Designing a nanobody against a LysR-type protein

The target is an HTH lysR-type domain-containing protein from Gammaproteobacteria, and the sequence used here may be just one domain of it. The site is formed mostly by helices, with some strand and loop, and mixes charged and hydrophobic side chains.

Target sequence: MHLPPVRQLQYLVALREELHFGKAVRSLNVTQSTLSSGIRELEISLGITLVERTNRSVSFTTAGEKITDRARYVLMQVEDPVTEAKSFTDPLALPLKLGAIPTIASFVMGNFAYALRKANPGLHQHIRENTTANLIAELLDNKLDLALLALPYDVGGLKPA

The binder is a nanobody of 125 residues, which starts without a reliably placed pose on the target.

Starting sequence: EVQLVESGGGLVQPGGSLRLSCAASGFTSSYYVMAWFRQAPGKEREGVSGISSHRGRTYYADSVKGRFTISSDNAKNTVYLQMNSLRPEDTAVYYCARRYFFLSSDILDDRYNYWGKGTLVTVSS

Every structure and binding effect described here is computed rather than measured. Residues are numbered sequentially along each chain, not by an antibody scheme. Each step mutates the working design, meaning the best so far, and is judged against it.

Does the nanobody bind the target better with R57N/S105Y?

Prediction: Yes, better. A defined pose appears, in which N57 in CDR2 hydrogen-bonds to target E79 and Y105 in CDR3 rests against target V82. An amide suits a carboxylate, and a ring suits a hydrophobic neighbour, but either mutation could be responsible. Both enter the working design.

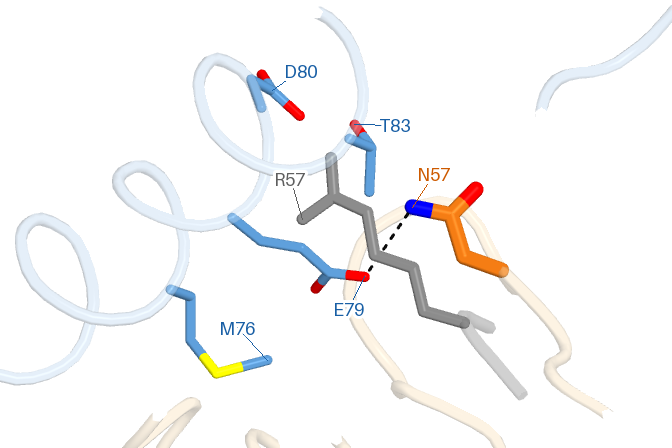
R57N near target M76, E79, D80 and T83, with the old side chain gray, the new one orange and target residues blue. Each close-up shows one of several predicted models, with close polar atoms joined by dashes; the text follows the consensus of the predictions, so the two can differ.

Would one anticipate S29N/S52L to bind less well than the working design?

Prediction: Yes, weaker binding is anticipated. Beforehand, S29 in CDR1 lies against target R72, and S52 in CDR2 hydrogen-bonds to target E79. Afterwards the pose is uncertain. Leucine cannot make that bond, which may contribute. Both serines stay.

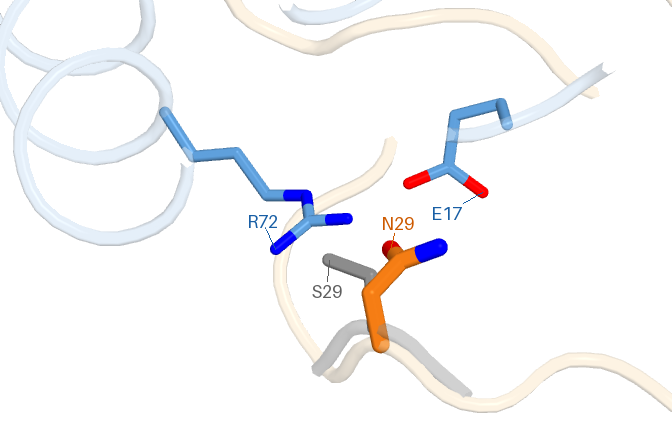
S29N overlaid on the earlier pose, beside target E17 and R72.

How does S52D/R55I bind compared with the working design?

Prediction: More weakly, and without a dependable pose. In CDR2, the hydroxyl bonded to target E79 becomes a negative charge, and the arginine paired with target D80 becomes hydrophobic. Both mutations seem ill suited to an acidic patch, and neither is kept.

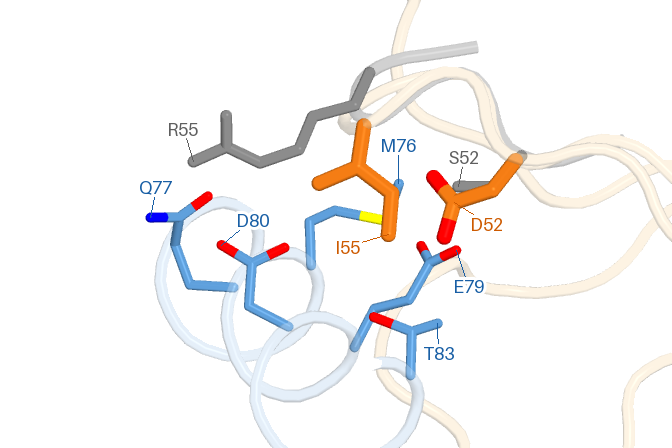
S52D/R55I overlaid on the earlier pose, with target M76, Q77, E79, D80 and T83.

Is S52W/Y114K expected to keep, gain or lose binding?

Prediction: Likely to lose binding. The mutations remove two hydrogen-bonding hydroxyls, that of S52 to target E79 and that of CDR3 residue Y114 to target E18. The variant cannot be placed reliably, so what the new side chains do is unknown. We set it aside.

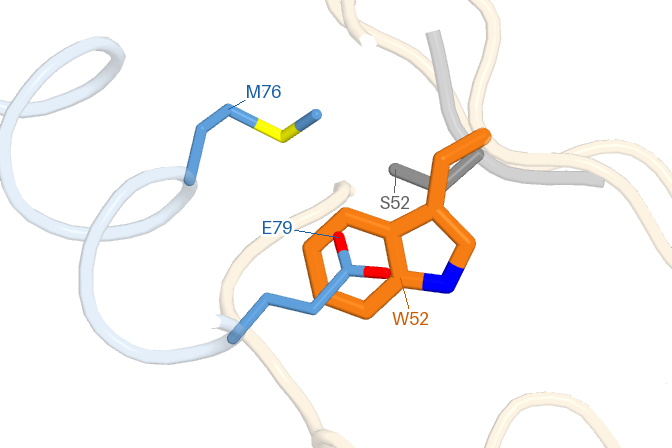
S52W superimposed on the earlier pose, near target M76 and E79.

Does the nanobody bind better with S52P alone?

Prediction: No, worse. Proline loses the bond to target E79 and finds no lasting partner. The pose shifts: binder H54 and R55 move contacts from target D80 to E79, while binder N57 lets go of E79. The missing hydroxyl or proline's constrained backbone may be the cause. S52 stays.

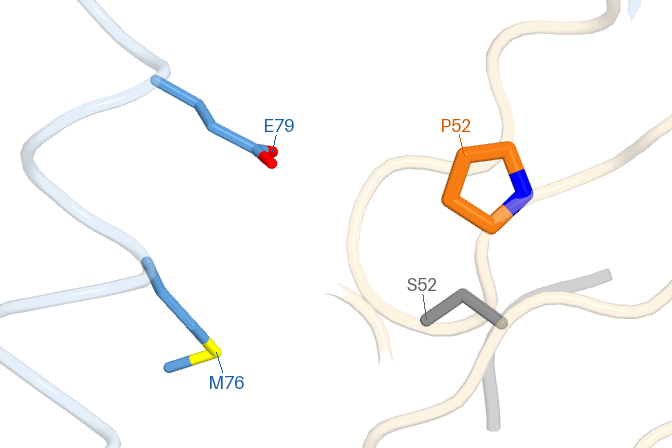
S52P beside target M76 and E79.

Would one anticipate weaker binding from Y100K/Y114M?

Prediction: Yes, weaker. Both CDR3 tyrosines hydrogen-bond to target E18, and Y100 also lies against target A14, E17 and E18. With flexible chains replacing the rings, no clear pose emerges, even though lysine could in principle pair with a glutamate. The pair is dropped.

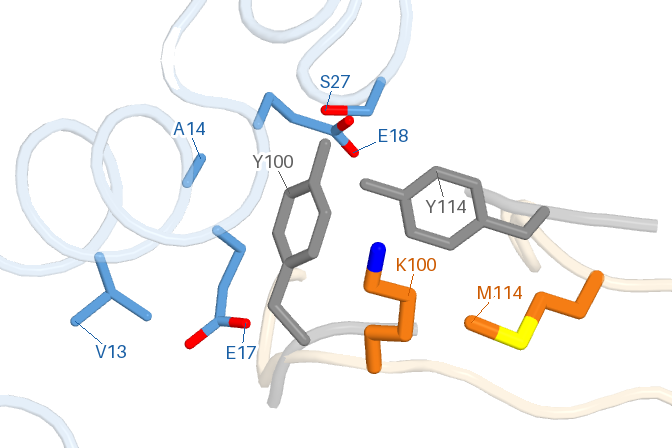
Y100K/Y114M with target V13, A14, E17, E18 and S27.

How does Y105G compare with the working design?

Prediction: It binds about as well. Glycine gives up the contact with target V82, but binder N57 gains a hydrogen bond to target T83, and binder F101 and F102 meet target R72 and V13, respectively. These gains may offset the loss. The ring appears dispensable here, but the working design keeps Y105.

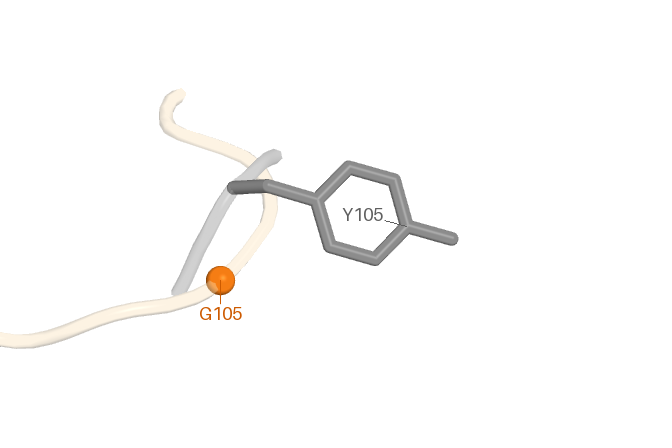
Y105G, with the old binder overlaid on the new pose and no target residue near enough to draw.

Should we expect S52R/H54Y to keep, gain or lose binding?

Prediction: Likely to gain binding. R52 lies along target E79 and replaces serine's hydrogen bond with a salt bridge. Y54 retains histidine's contact with target M76 and bonds to Q77 and D80, while adding packing against E79 and D80. Binder N57 and Y59 lose their bonds to target E79, and binder F102 gains contact with target V13 and L75.

Charge pairing and a broader ring plausibly help, though their shares are unknown. Position 52 evidently can hold a large residue, so bulk alone seems not to explain the earlier losses there. Both mutations carry forward.

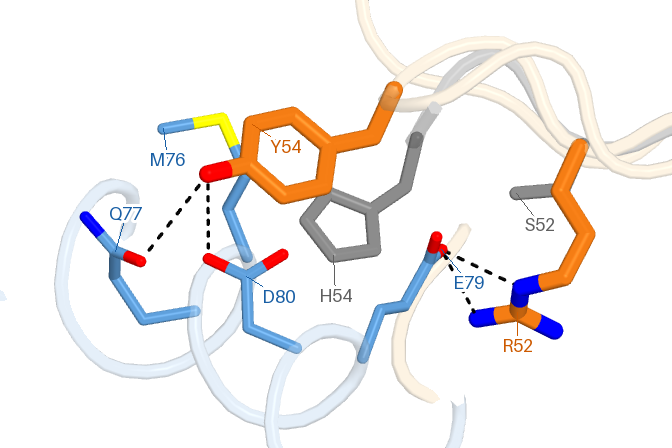
S52R/H54Y with target M76, Q77, E79 and D80, the old binder overlaid on the new pose.

Does the nanobody bind better with T28S/F101L?

Prediction: No, far worse. T28 in CDR1 only grazes target E17, whereas F101 in CDR3 nestles against target R72, L75 and M76. The variant has no trustworthy pose. Losing the aromatic ring is the likelier cause, although it is not tested alone. Both original residues stay.

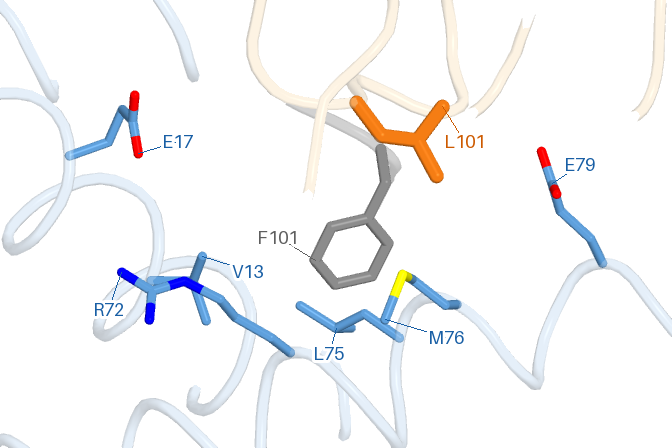
F101L among target V13, E17, R72, L75, M76 and E79.

Would one anticipate T28R/F102L to bind less well?

Prediction: Yes, weaker binding is anticipated. Where threonine only brushes target E17, R28 bonds to its backbone and touches target L19, but comes near the positive charge of target R16. Binder F102 fits against target Q10, V13, L28 and L75, with a backbone hydrogen bond to Q10, while leucine merely skims the surface. Repulsion, poorer packing or both may outweigh the new contacts. Neither mutation is kept.

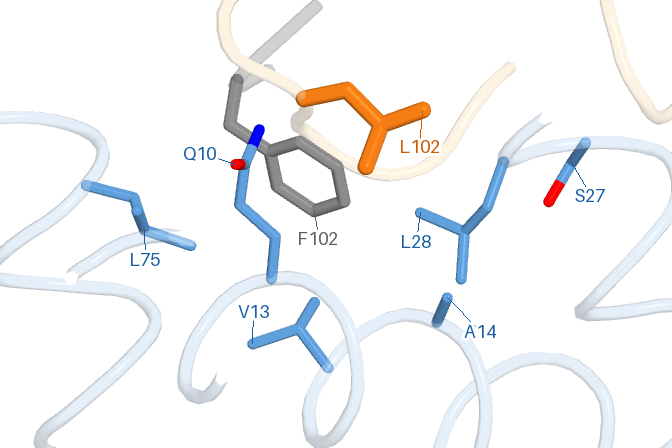
F102L among target Q10, V13, A14, S27, L28 and L75.

How does Y100H/Y114R bind compared with the working design?

Prediction: More tightly. Instead of two tyrosines hydrogen-bonding to target E18, binder R114 forms a salt bridge with it, and H100 bonds to target S27 while staying against A14 and E17. Binder Y105 also engages target V82, T83 and K86. Giving the two positions separate partners may be the advantage. Both mutations join the working design.

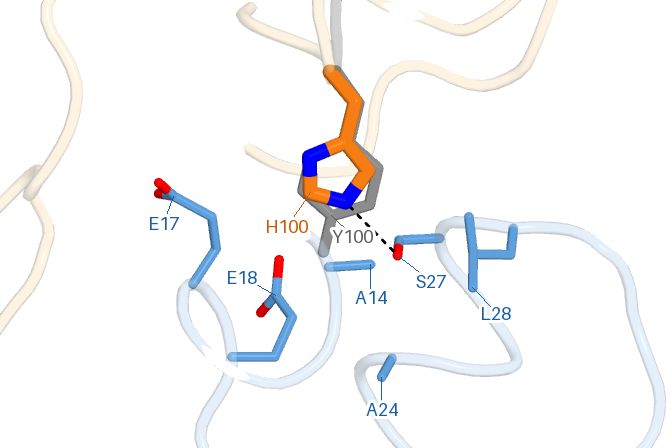
Y100H with target A14, E17, E18, A24, S27 and L28.

Is R52A/R114A likely to keep, gain or lose binding?

Prediction: Likely to lose a great deal. The salt bridges to target E79 and E18 vanish, neither alanine holds a contact, and binder Y105 loses its hold on target V82, T83 and K86. This suggests that one or both arginines anchor the interface. Both remain.

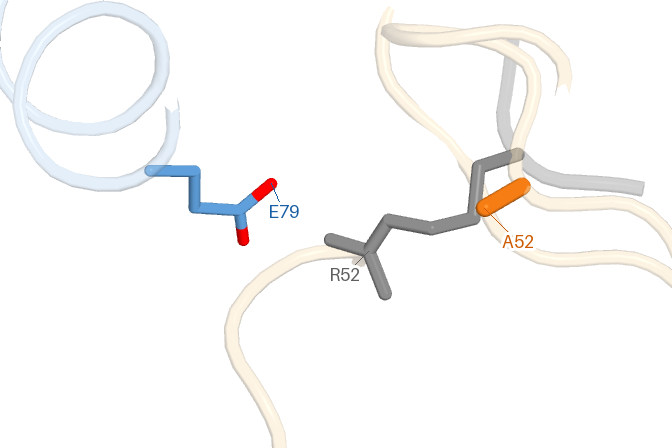
R52A beside target E79.

Does the nanobody bind better with H100Y?

Prediction: No, worse. Tyrosine touches the same target residues plus E18, and moves its hydrogen bond from target S27 back to E18. This single reversal shows that histidine is favored when binder R114 is present, perhaps because the arginine already serves that glutamate. H100 stays.

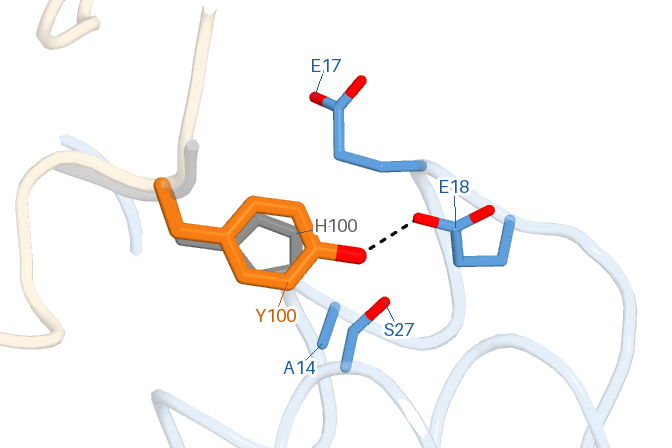
H100Y with target A14, E17, E18 and S27.

Would one anticipate Y31G to bind less well?

Prediction: No; one would anticipate better binding. The CDR1 tyrosine leans on target R72 and M76, which glycine hardly reaches. Elsewhere, binder E1 gains a salt bridge to target K23, Y54 trades its bond to target Q77 for packing, and F102 loses its backbone bond to target Q10. These contacts do not clearly explain the gain, though glycine may let the loop settle differently. G31 carries forward.

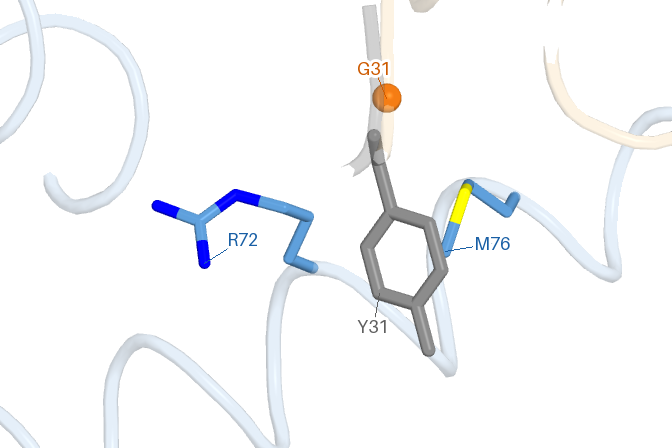
Y31G beside target R72 and M76.

How does G31Y/Y105S compare with the working design?

Prediction: It binds more weakly. Y31 returns to target R72 and M76, while the links from binder E1 to target K23 and from binder H100 to target E17 disappear. S105 keeps neither tyrosine's packing against target E79, V82 and K86 nor its bond to T83. Undoing the previous step could explain the loss by itself, so the cost of serine is unknown. Neither mutation is adopted.

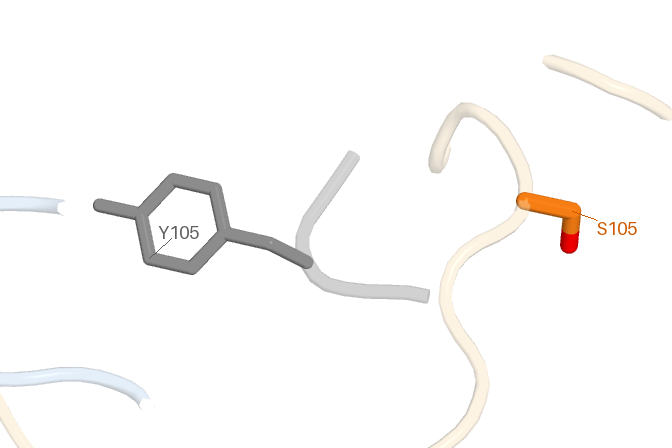
Y105S, with the old binder overlaid on the new pose and no target residue close enough to show.

The best design overall therefore carries Y31G/S52R/H54Y/R57N/Y100H/S105Y/Y114R. It is predicted to bind far better than the start, with a confidently modelled interface.

Final sequence: EVQLVESGGGLVQPGGSLRLSCAASGFTSSGYVMAWFRQAPGKEREGVSGIRSYRGNTYYADSVKGRFTISSDNAKNTVYLQMNSLRPEDTAVYYCARRHFFLSYDILDDRYNRWGKGTLVTVSS

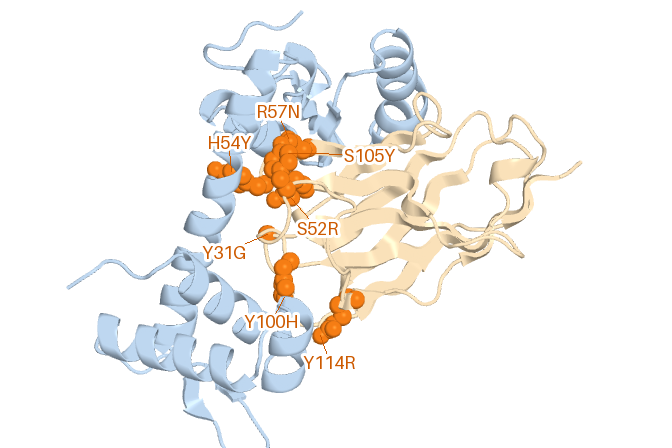
The whole final complex, target pale blue and binder pale orange, with side chains that differ from the start as orange spheres.

What, then, does this target want from a binder? The predictions favor long, positive side chains facing its two acidic patches: binder R52 and R55 at target E79 and D80, and binder R114 at target E18. They favor aromatic rings along the helices, with binder Y54, F101 and F102 together covering target V13, L28, L75 and M76. They also prefer histidine at binder position 100, bonding to target E17 and S27, and glycine over tyrosine at 31. Binder Y105 adds contacts of unproven value. The framework meets target M109, R117, I127 and E129, but no step tests those contacts.

The predictions disfavor trimming both binder R52 and R114 to alanine, and placing proline at 52. With less certainty, because the mutations come in pairs, they also argue against acidic or hydrophobic residues at 52 and against leucine at 101 or 102.